A binder for this site on bacterial dephospho-CoA kinase faces a mixed chemical problem: leucine and isoleucine side chains lie among charged glutamates and arginines. Covering nonpolar surface is favorable, but taking water away from a charge is costly.

Target sequence: MAQQRILLTGMSGTGKSSVIDALRQRGVAAVDMDEPGWSTCNELGHQLWHEERLQRWLDAHAGQALVVSGCAENQRQFYAQFDHIVLLSAPAAVIRRRLAERSNNPYGKRPDELAEVMANRKEIEPLLRRRATHEIVTTKPLADVVAEVLALLVGDSTGGE

Starting binder sequence: QELDDDFDETFEHLFKALMKINDDDKKSEDKVRRLLSFLFDVDELDKNWPRIKKLARLIKKSPGGRGYSFYKRRLRRLLKRILRRRRR

Predicted starting complex, target first:
């Protein structure tokens, strides 16, 4: 049985945290690198994944299906440890609406913050897409997005082969 | 993976970012280097960063001149080589 490892990446407002929460509720080993203790800041204020903690977590879950979510400049070095690099994306209008409506994180609501989010999306998302093995557009219901991720976690179907 | 098929579009995206590096503003350089880290292996980026910067600088000093196309082609070739290392 293939135990698949997924890196779930994407820009702000694409649904990474919602997917991780849903996977955890189903008992899937999953970590959101944006949560406290999983990232640090460098001298320039840029968020970096806590590399040693992530490596220890990956080692502790050897042989298990797992999902790691996040988007940080040092994520690329971990790609070789994942079977799938999944990009979550959504149209710009959907991103703007989600940032305006969310109540748990005020970042992106002010015009200058929104402009920064959209500029980062324009610059970074094409590069994420270039390296991704799969892309899921999150305009569909969360349950359908989660179902696609779950299908990848079992790898190629083992039915008949 | 079909890395070669869309490299022209990827290169132009990176090229526009590299042209924004201001030698008098370290933050502009750090922003562009951070952007490239989403695509390139850190070791290859570290190794080649001085040469990438030098080519970008030479291109900016040669607008509309004979050097522009020459250095842009060299930069494109360099970035394509770094991109392909991981996968062949």
């Amino acid at each position: 049985m293939a135990q698949q490892r997924i890196l779930l990446t994407g820009m702000s407002g694409t649904g990474k945290s919602s997917v991780i929460d849903a996977l955890r509720q189903r008992g899937v080993a999953a970590v959101d690198m944006d949560e406290p203790g999983w990232s640090t800041c460098n001298e320039l204020g840029h968020q970096l994944w806590h590399e040693e903690r992530l490596q220890r977590w990956l080692d502790a879950h050897a042989g298990q299906a797992l999902v790691v979510s996040g988007c940080a400049e040092n994520q690329r070095q971990f790609y070789a440890q994942f079977d799938h690099i999944v990009l979550l994306s959504a149209p710009a209008a959907v991103i703007r609406r989600r940032l305006a409506e969310r109540s748990n994180n005020p970042y992106g609501k002010r015009p200058d913050e929104l402009a920064e989010v959209m500029a980062n999306r324009k610059e970074i998302e094409p590069l994420l897409r270039r390296r991704a093995t799969h892309e899921i557009v999150t305009t569909k219901p969360l349950a359908d997005v989660v179902a696609e991720v779950l299908a990848l976690l079992v790898g190629d179907s083992t039915g008949g082969e | 993976q079909e890395l070669d098929d869309d490299f022209d579009e990827t290169f132009e995206h990176l090229f526009k970012a590299l042209m924004k590096i201001n030698d008098d503003d370290k933050k502009s350089e750090d922003k562009v280097r951070r952007l490239l880290s989403f695509l390139f292996d850190v070791d290859e980026l570290d190794k080649n960063w001085p040469r990438i910067k030098k080519l970008a600088r030479l291109i900016k000093k040669s607008p509309g001149g004979r050097g522009y196309s020459f250095y842009k082609r060299r930069l494109r070739r360099l970035l394509k080589r770094i991109l392909r290392r991981r996968r062949r």

All structures and outcomes here are computed rather than measured, with each change judged from a prediction of the interface. Every mutant is a variant of the best binder so far, called the parent sequence.

## Mutant 1

Problem: What happens when the binder's second helix takes Lys31Arg and Leu39Ala?

Solution: Predicted affinity decreases. Lys31 only grazes target Glu123, whereas Arg31 forms a salt bridge with it and a hydrogen bond to target Asn120. However, Ala39 gives up leucine's packing against target Leu127, Arg130 and Arg131, and its backbone hydrogen bond moves from target Arg131 to Arg76. The lost packing may outweigh the polar gains.

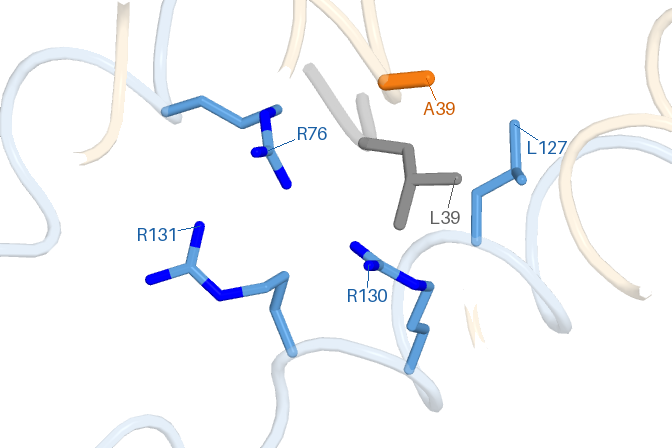
Leu39Ala beside target Arg76, Leu127, Arg130 and Arg131, with the old side chain gray, the new one orange and target residues blue. Only one of the repeated predictions is pictured each time, with dashes for its possible hydrogen bonds; the discussion ignores those that don't recur across predictions.

## Mutant 2

Problem: How does the pair Arg34Lys and Leu39Phe fare?

Solution: It ranks worse. Phe39 covers the same target residues as leucine. Lys34 still lies against target His46 and Glu73 but lacks arginine's salt bridge to Glu73, a possible cause. Keeping a charge does not guarantee keeping its partner.

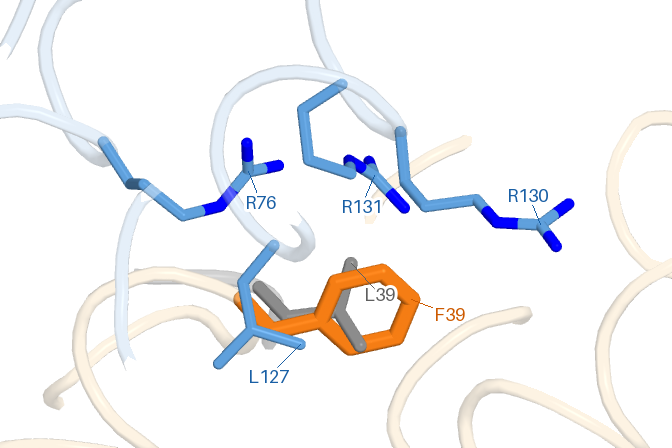
Leu39Phe with target Arg76, Leu127, Arg130 and Arg131.

## Mutant 3

Problem: What do Gln1Trp, His13Lys, Lys31Asn and Phe38Tyr do together?

Solution: They are predicted to weaken binding greatly, and no reliable complex emerges. In the parent sequence, His13 hydrogen-bonds to the backbone of target Glu123, and Phe38 rests against target Cys71, Ala72, Glu73 and Ile124. Gln1 and Lys31 make little contact, so the changes at 13 and 38 are the likelier causes.

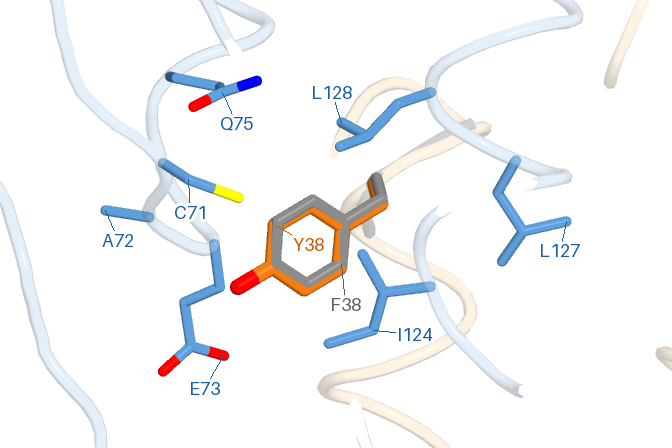
Phe38Tyr among target Cys71, Ala72, Glu73 and Ile124.

## Mutant 4

Problem: What follows from placing two acids, Leu3Glu and Phe7Asp, in the binder's first helix?

Solution: Predicted affinity increases, and this becomes the parent sequence. Phe7 hardly reaches target Arg130, but Asp7 forms a salt bridge with it, and binder Leu83 now packs against that arginine too. Position 3 has no steady contact before or after. The new charge pair is a plausible explanation, although the two changes are not separated.

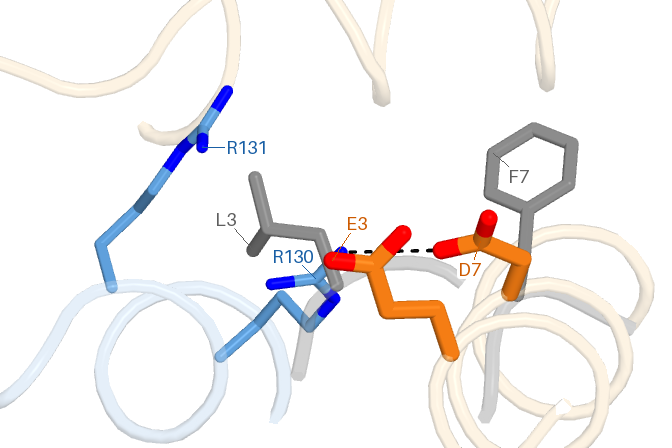
Phe7Asp and Leu3Glu shown with target Arg130 and Arg131.

## Mutant 5

Problem: How do Arg34Tyr and Phe38His, one helical turn apart, affect the ranking?

Solution: The mutant ranks far worse. Tyr34 adds packing against target Ile124 but loses the salt bridge to target Glu73 and the hydrogen bond to target His46. His38 keeps target Ile124 and Leu128 while letting go of Ala72 and Glu73. Its smaller, more polar ring may suit this largely nonpolar patch poorly.

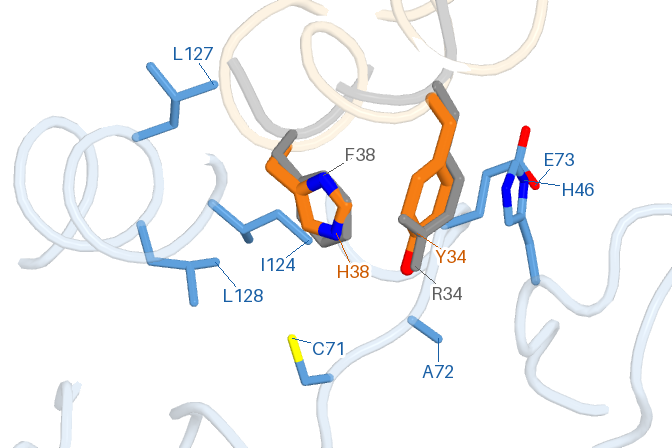
Phe38His and Arg34Tyr with target His46, Ala72, Glu73, Ile124 and Leu128.

## Mutant 6

Problem: What is the effect of Thr10Asp, His13Glu, Phe38Gln and Leu83Trp?

Solution: Predicted affinity is much lower, and the binder cannot be placed with confidence. Judging from the old contacts, Glu13 would put a negative charge beside target Glu123, while Gln38 would offer an amide to nonpolar target Ile124 and Leu128. The other two changes, both near target Arg130, could also contribute.

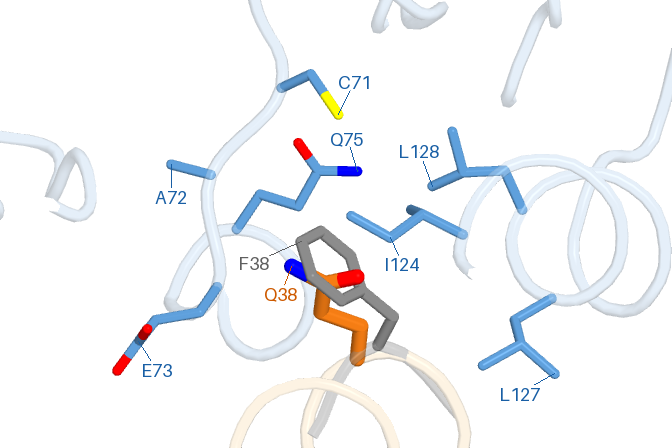
Phe38Gln laid onto the parent sequence's pose, with target Ala72, Glu73, Ile124 and Leu128.

## Mutant 7

Problem: Where does a mutant with Arg34Gln, Leu35Phe, Leu39Val and Leu83Val rank?

Solution: It ranks far worse and has no dependable pose. Glutamine cannot reproduce the Arg34 salt bridge to target Glu73. Three packed leucines also change shape, including Leu35, which lies against target Glu123, Ile124 and Leu127. No single cause can be picked out.

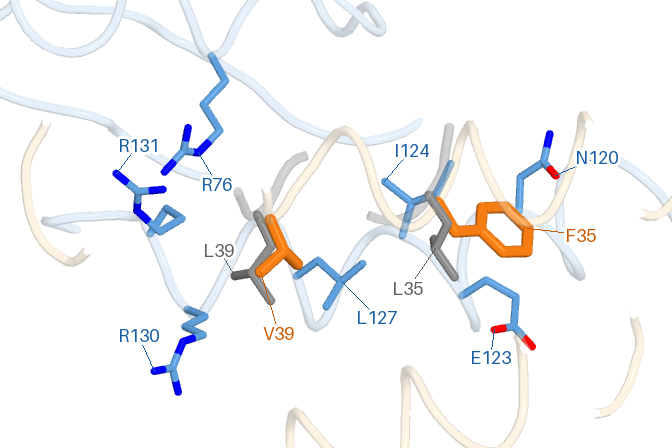
Leu39Val and Leu35Phe with target Glu123, Ile124, Leu127, Arg130 and Arg131.

## Mutant 8

Problem: What happens with two tyrosines, Leu35Tyr and Leu39Tyr?

Solution: Predicted affinity falls sharply, leaving the binder's placement uncertain. The original leucines pack along the helical stretch from target Glu123 to Arg131. Two larger, rigid rings with polar tips may be too much for that surface to accommodate.

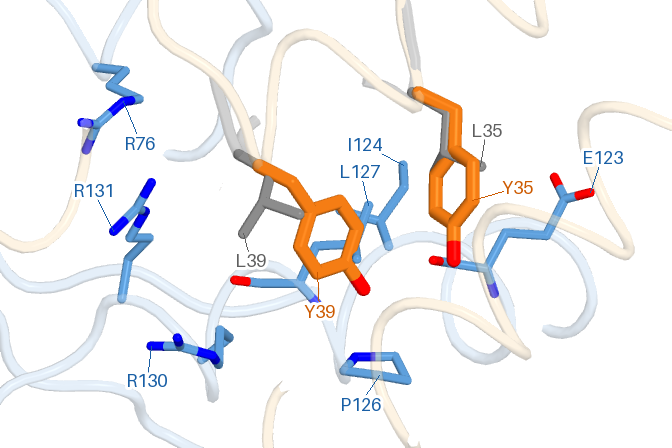
Leu35Tyr and Leu39Tyr overlaid on the parent sequence's pose, with target Glu123, Ile124, Leu127, Arg130 and Arg131.

## Mutant 9

Problem: How does the design respond to Asp6His and Phe38Val?

Solution: The pair is predicted to weaken binding considerably. Position 6 loses only a faint contact with target Arg130. Val38 touches target Leu127 and Leu128 but no longer reaches Ala72, Glu73 or Ile124. This suggests that position 38 needs size and shape as well as nonpolar character.

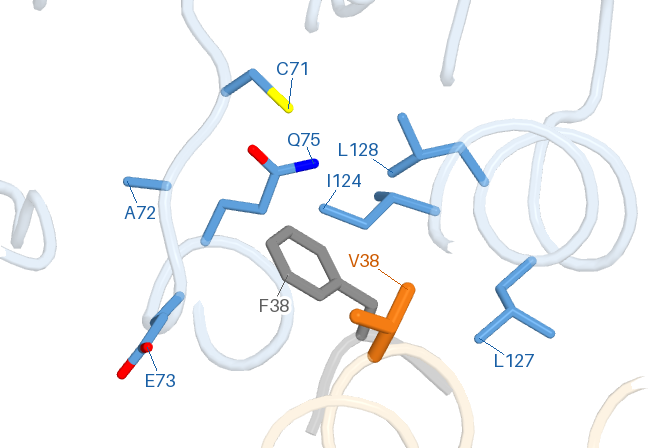
Phe38Val with target Ala72, Glu73, Ile124, Leu127 and Leu128.

## Mutant 10

Problem: What results from Arg34Gln combined with Phe38Leu?

Solution: Predicted affinity is far lower. Gln34 retains only packing against target Glu73, without the salt bridge or any contact with target His46. Leu38 meets target Gln75 and Leu127 in place of the ring's partners. Both losses probably loosen the hold on the target loop around Glu73.

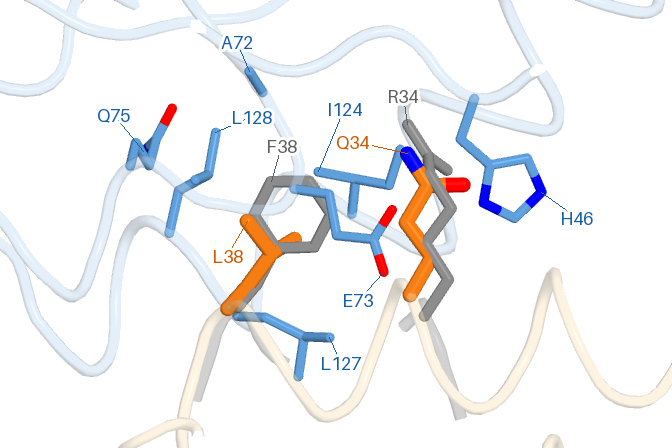
Phe38Leu and Arg34Gln with target His46, Glu73, Gln75 and Leu127.

## Mutant 11

Problem: What does the charge reversal Asp6Lys do on its own?

Solution: It ranks better and is carried forward. Like aspartate, Lys6 only brushes target Arg130, but binder Glu3 gains a salt bridge to that residue. The benefit may be indirect: removing one of several clustered acids could help the others pair with the arginine.

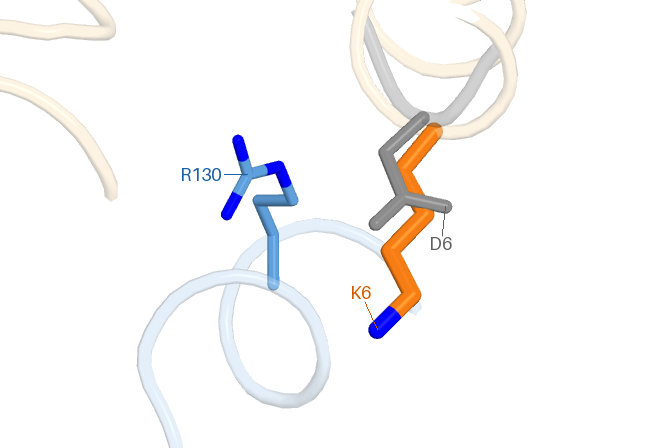
Asp6Lys near target Arg130.

## Mutant 12

Problem: What does Asp7Leu do at the next position?

Solution: Predicted affinity decreases steeply. The salt bridge to target Arg130 disappears, Leu7 makes only marginal contact, and binder His13 loses its packing against target Pro126. This lone change supports a role for the aspartate's charge, since neither leucine nor the original phenylalanine engages the arginine well.

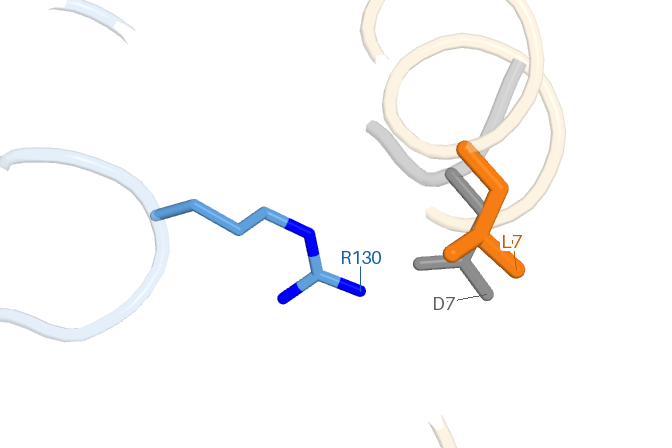
Asp7Leu near target Arg130.

## Mutant 13

Problem: How do Glu3Asp, Phe38Gln, Leu39Phe and Arg87Tyr fare as a group?

Solution: They rank far worse, with no trustworthy pose. The changes shorten the acid paired with target Arg130, remove the ring at 38, enlarge residue 39 and replace an arginine that hydrogen-bonds to the backbone of target Tyr79. Losing Phe38 fits the earlier pattern, but its share is unknown.

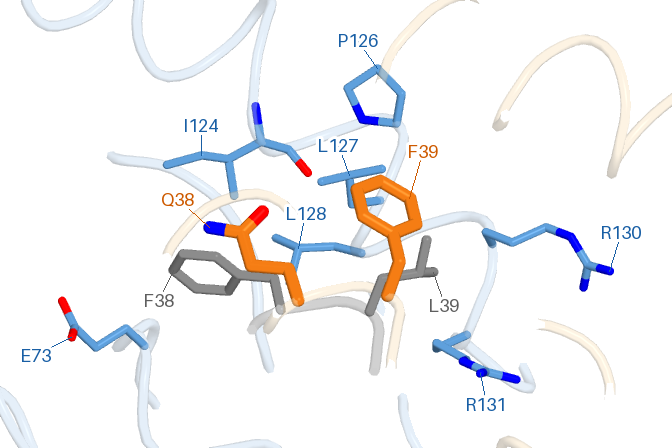
Phe38Gln and Leu39Phe laid onto the parent sequence's pose, with target Glu73, Ile124, Leu127, Arg130 and Arg131.

## Mutant 14

Problem: What happens when Lys31Arg, Arg34Tyr, Leu35Val and Leu39Ala alter one face of the second helix?

Solution: The set is predicted to strengthen binding, and all four enter the parent sequence. Arg31 gains a hydrogen bond to target Asn120 and a salt bridge to target Glu123, which also pairs with binder Lys20. Tyr34 trades the salt bridge with target Glu73 for packing against target Ile124. The smaller Val35 and Ala39 keep only target Glu123 and Leu127, respectively, and binder Ser37 loses its hydrogen bond to the backbone of target Glu73.

Three of these changes appear in earlier mutants that rank worse, so their value seems to depend on their surroundings. Val35 might make room for its new neighbors, but it is never tested alone.

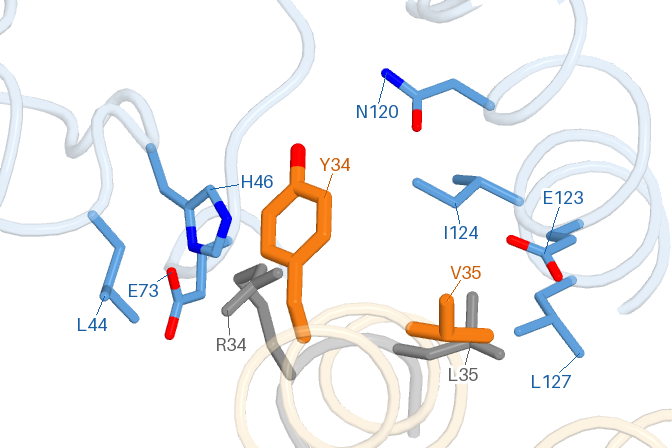
Arg34Tyr and Leu35Val with target His46, Glu73, Glu123, Ile124 and Leu127.

## Mutant 15

Problem: What is the outcome of Glu3Asp, Lys20Glu, Phe38Leu and Asp41Glu?

Solution: Predicted affinity is much lower, and the modelled complex is unreliable. Glu20 would face target Glu123 with a like charge, and Leu38 replaces a broadly packed ring. The other changes alter the reach of acids paired with target Arg130 and Arg76. Any of these could matter.

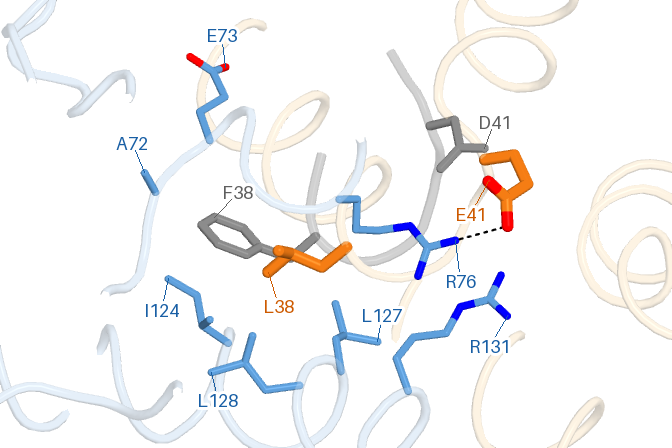
Phe38Leu and Asp41Glu with target Glu73, Arg76, Ile124, Leu127 and Leu128.

## Mutant 16

Problem: What does Phe40Ala do in the loop after the binder's second helix?

Solution: It ranks worse. Both side chains merely skim target Arg76, and binder Thr10 even gains a hydrogen bond and packing with target Arg130. The contacts do not explain this result.

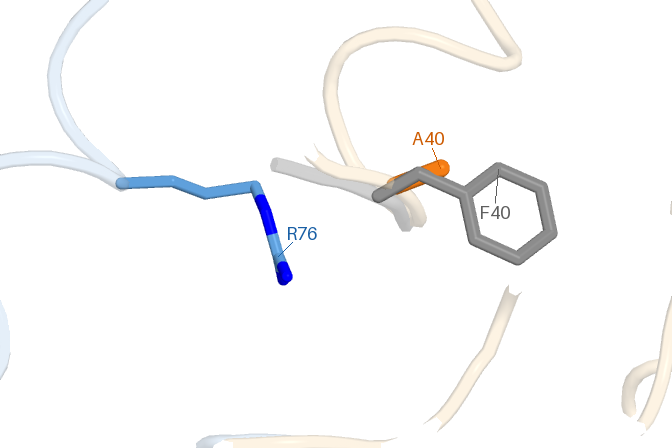
Phe40Ala near target Arg76.

## What the predictions favor

The best design is mutant 14, which ranks far better than the start and has a confidently predicted interface. It carries Leu3Glu, Asp6Lys, Phe7Asp, Lys31Arg, Arg34Tyr, Leu35Val and Leu39Ala.

Final binder sequence: QEEDDKDDETFEHLFKALMKINDDDKKSEDRVRYVLSFAFDVDELDKNWPRIKKLARLIKKSPGGRGYSFYKRRLRRLLKRILRRRRR

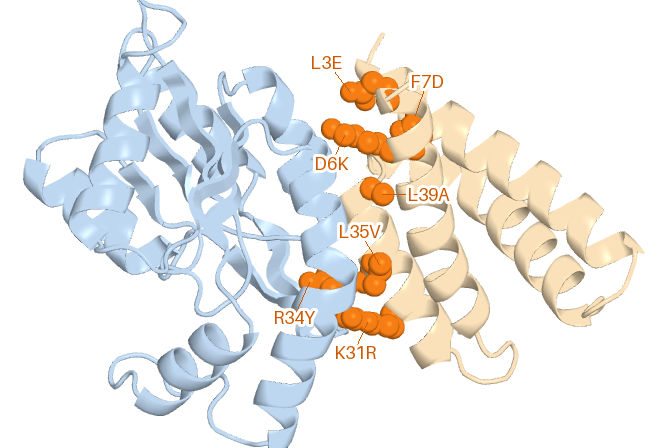
The final complex, with the target pale blue, the binder pale orange and side chains that differ from the start as orange spheres.

The predictions favor phenylalanine at binder position 38, spanning the target loop at Cys71 to Glu73 and nonpolar target Ile124, Leu127 and Leu128. Every mutant replacing it ranks far worse, although each carries other changes. Binder His13 and Leu14 add cover for target Leu127. Tyr34 and the small Val35 and Ala39 are favored as a set with Arg31.

Around this center, the favored binder complements the target's charges: Asp7 and Glu3 for target Arg130, Lys20 and Arg31 for target Glu123, and Asp41 for target Arg76. Single changes support aspartate at 7, lysine at 6 and phenylalanine at 40. The predictions argue against a nonpolar residue at 7, paired tyrosines at 35 and 39, and smaller or more polar replacements for Phe38.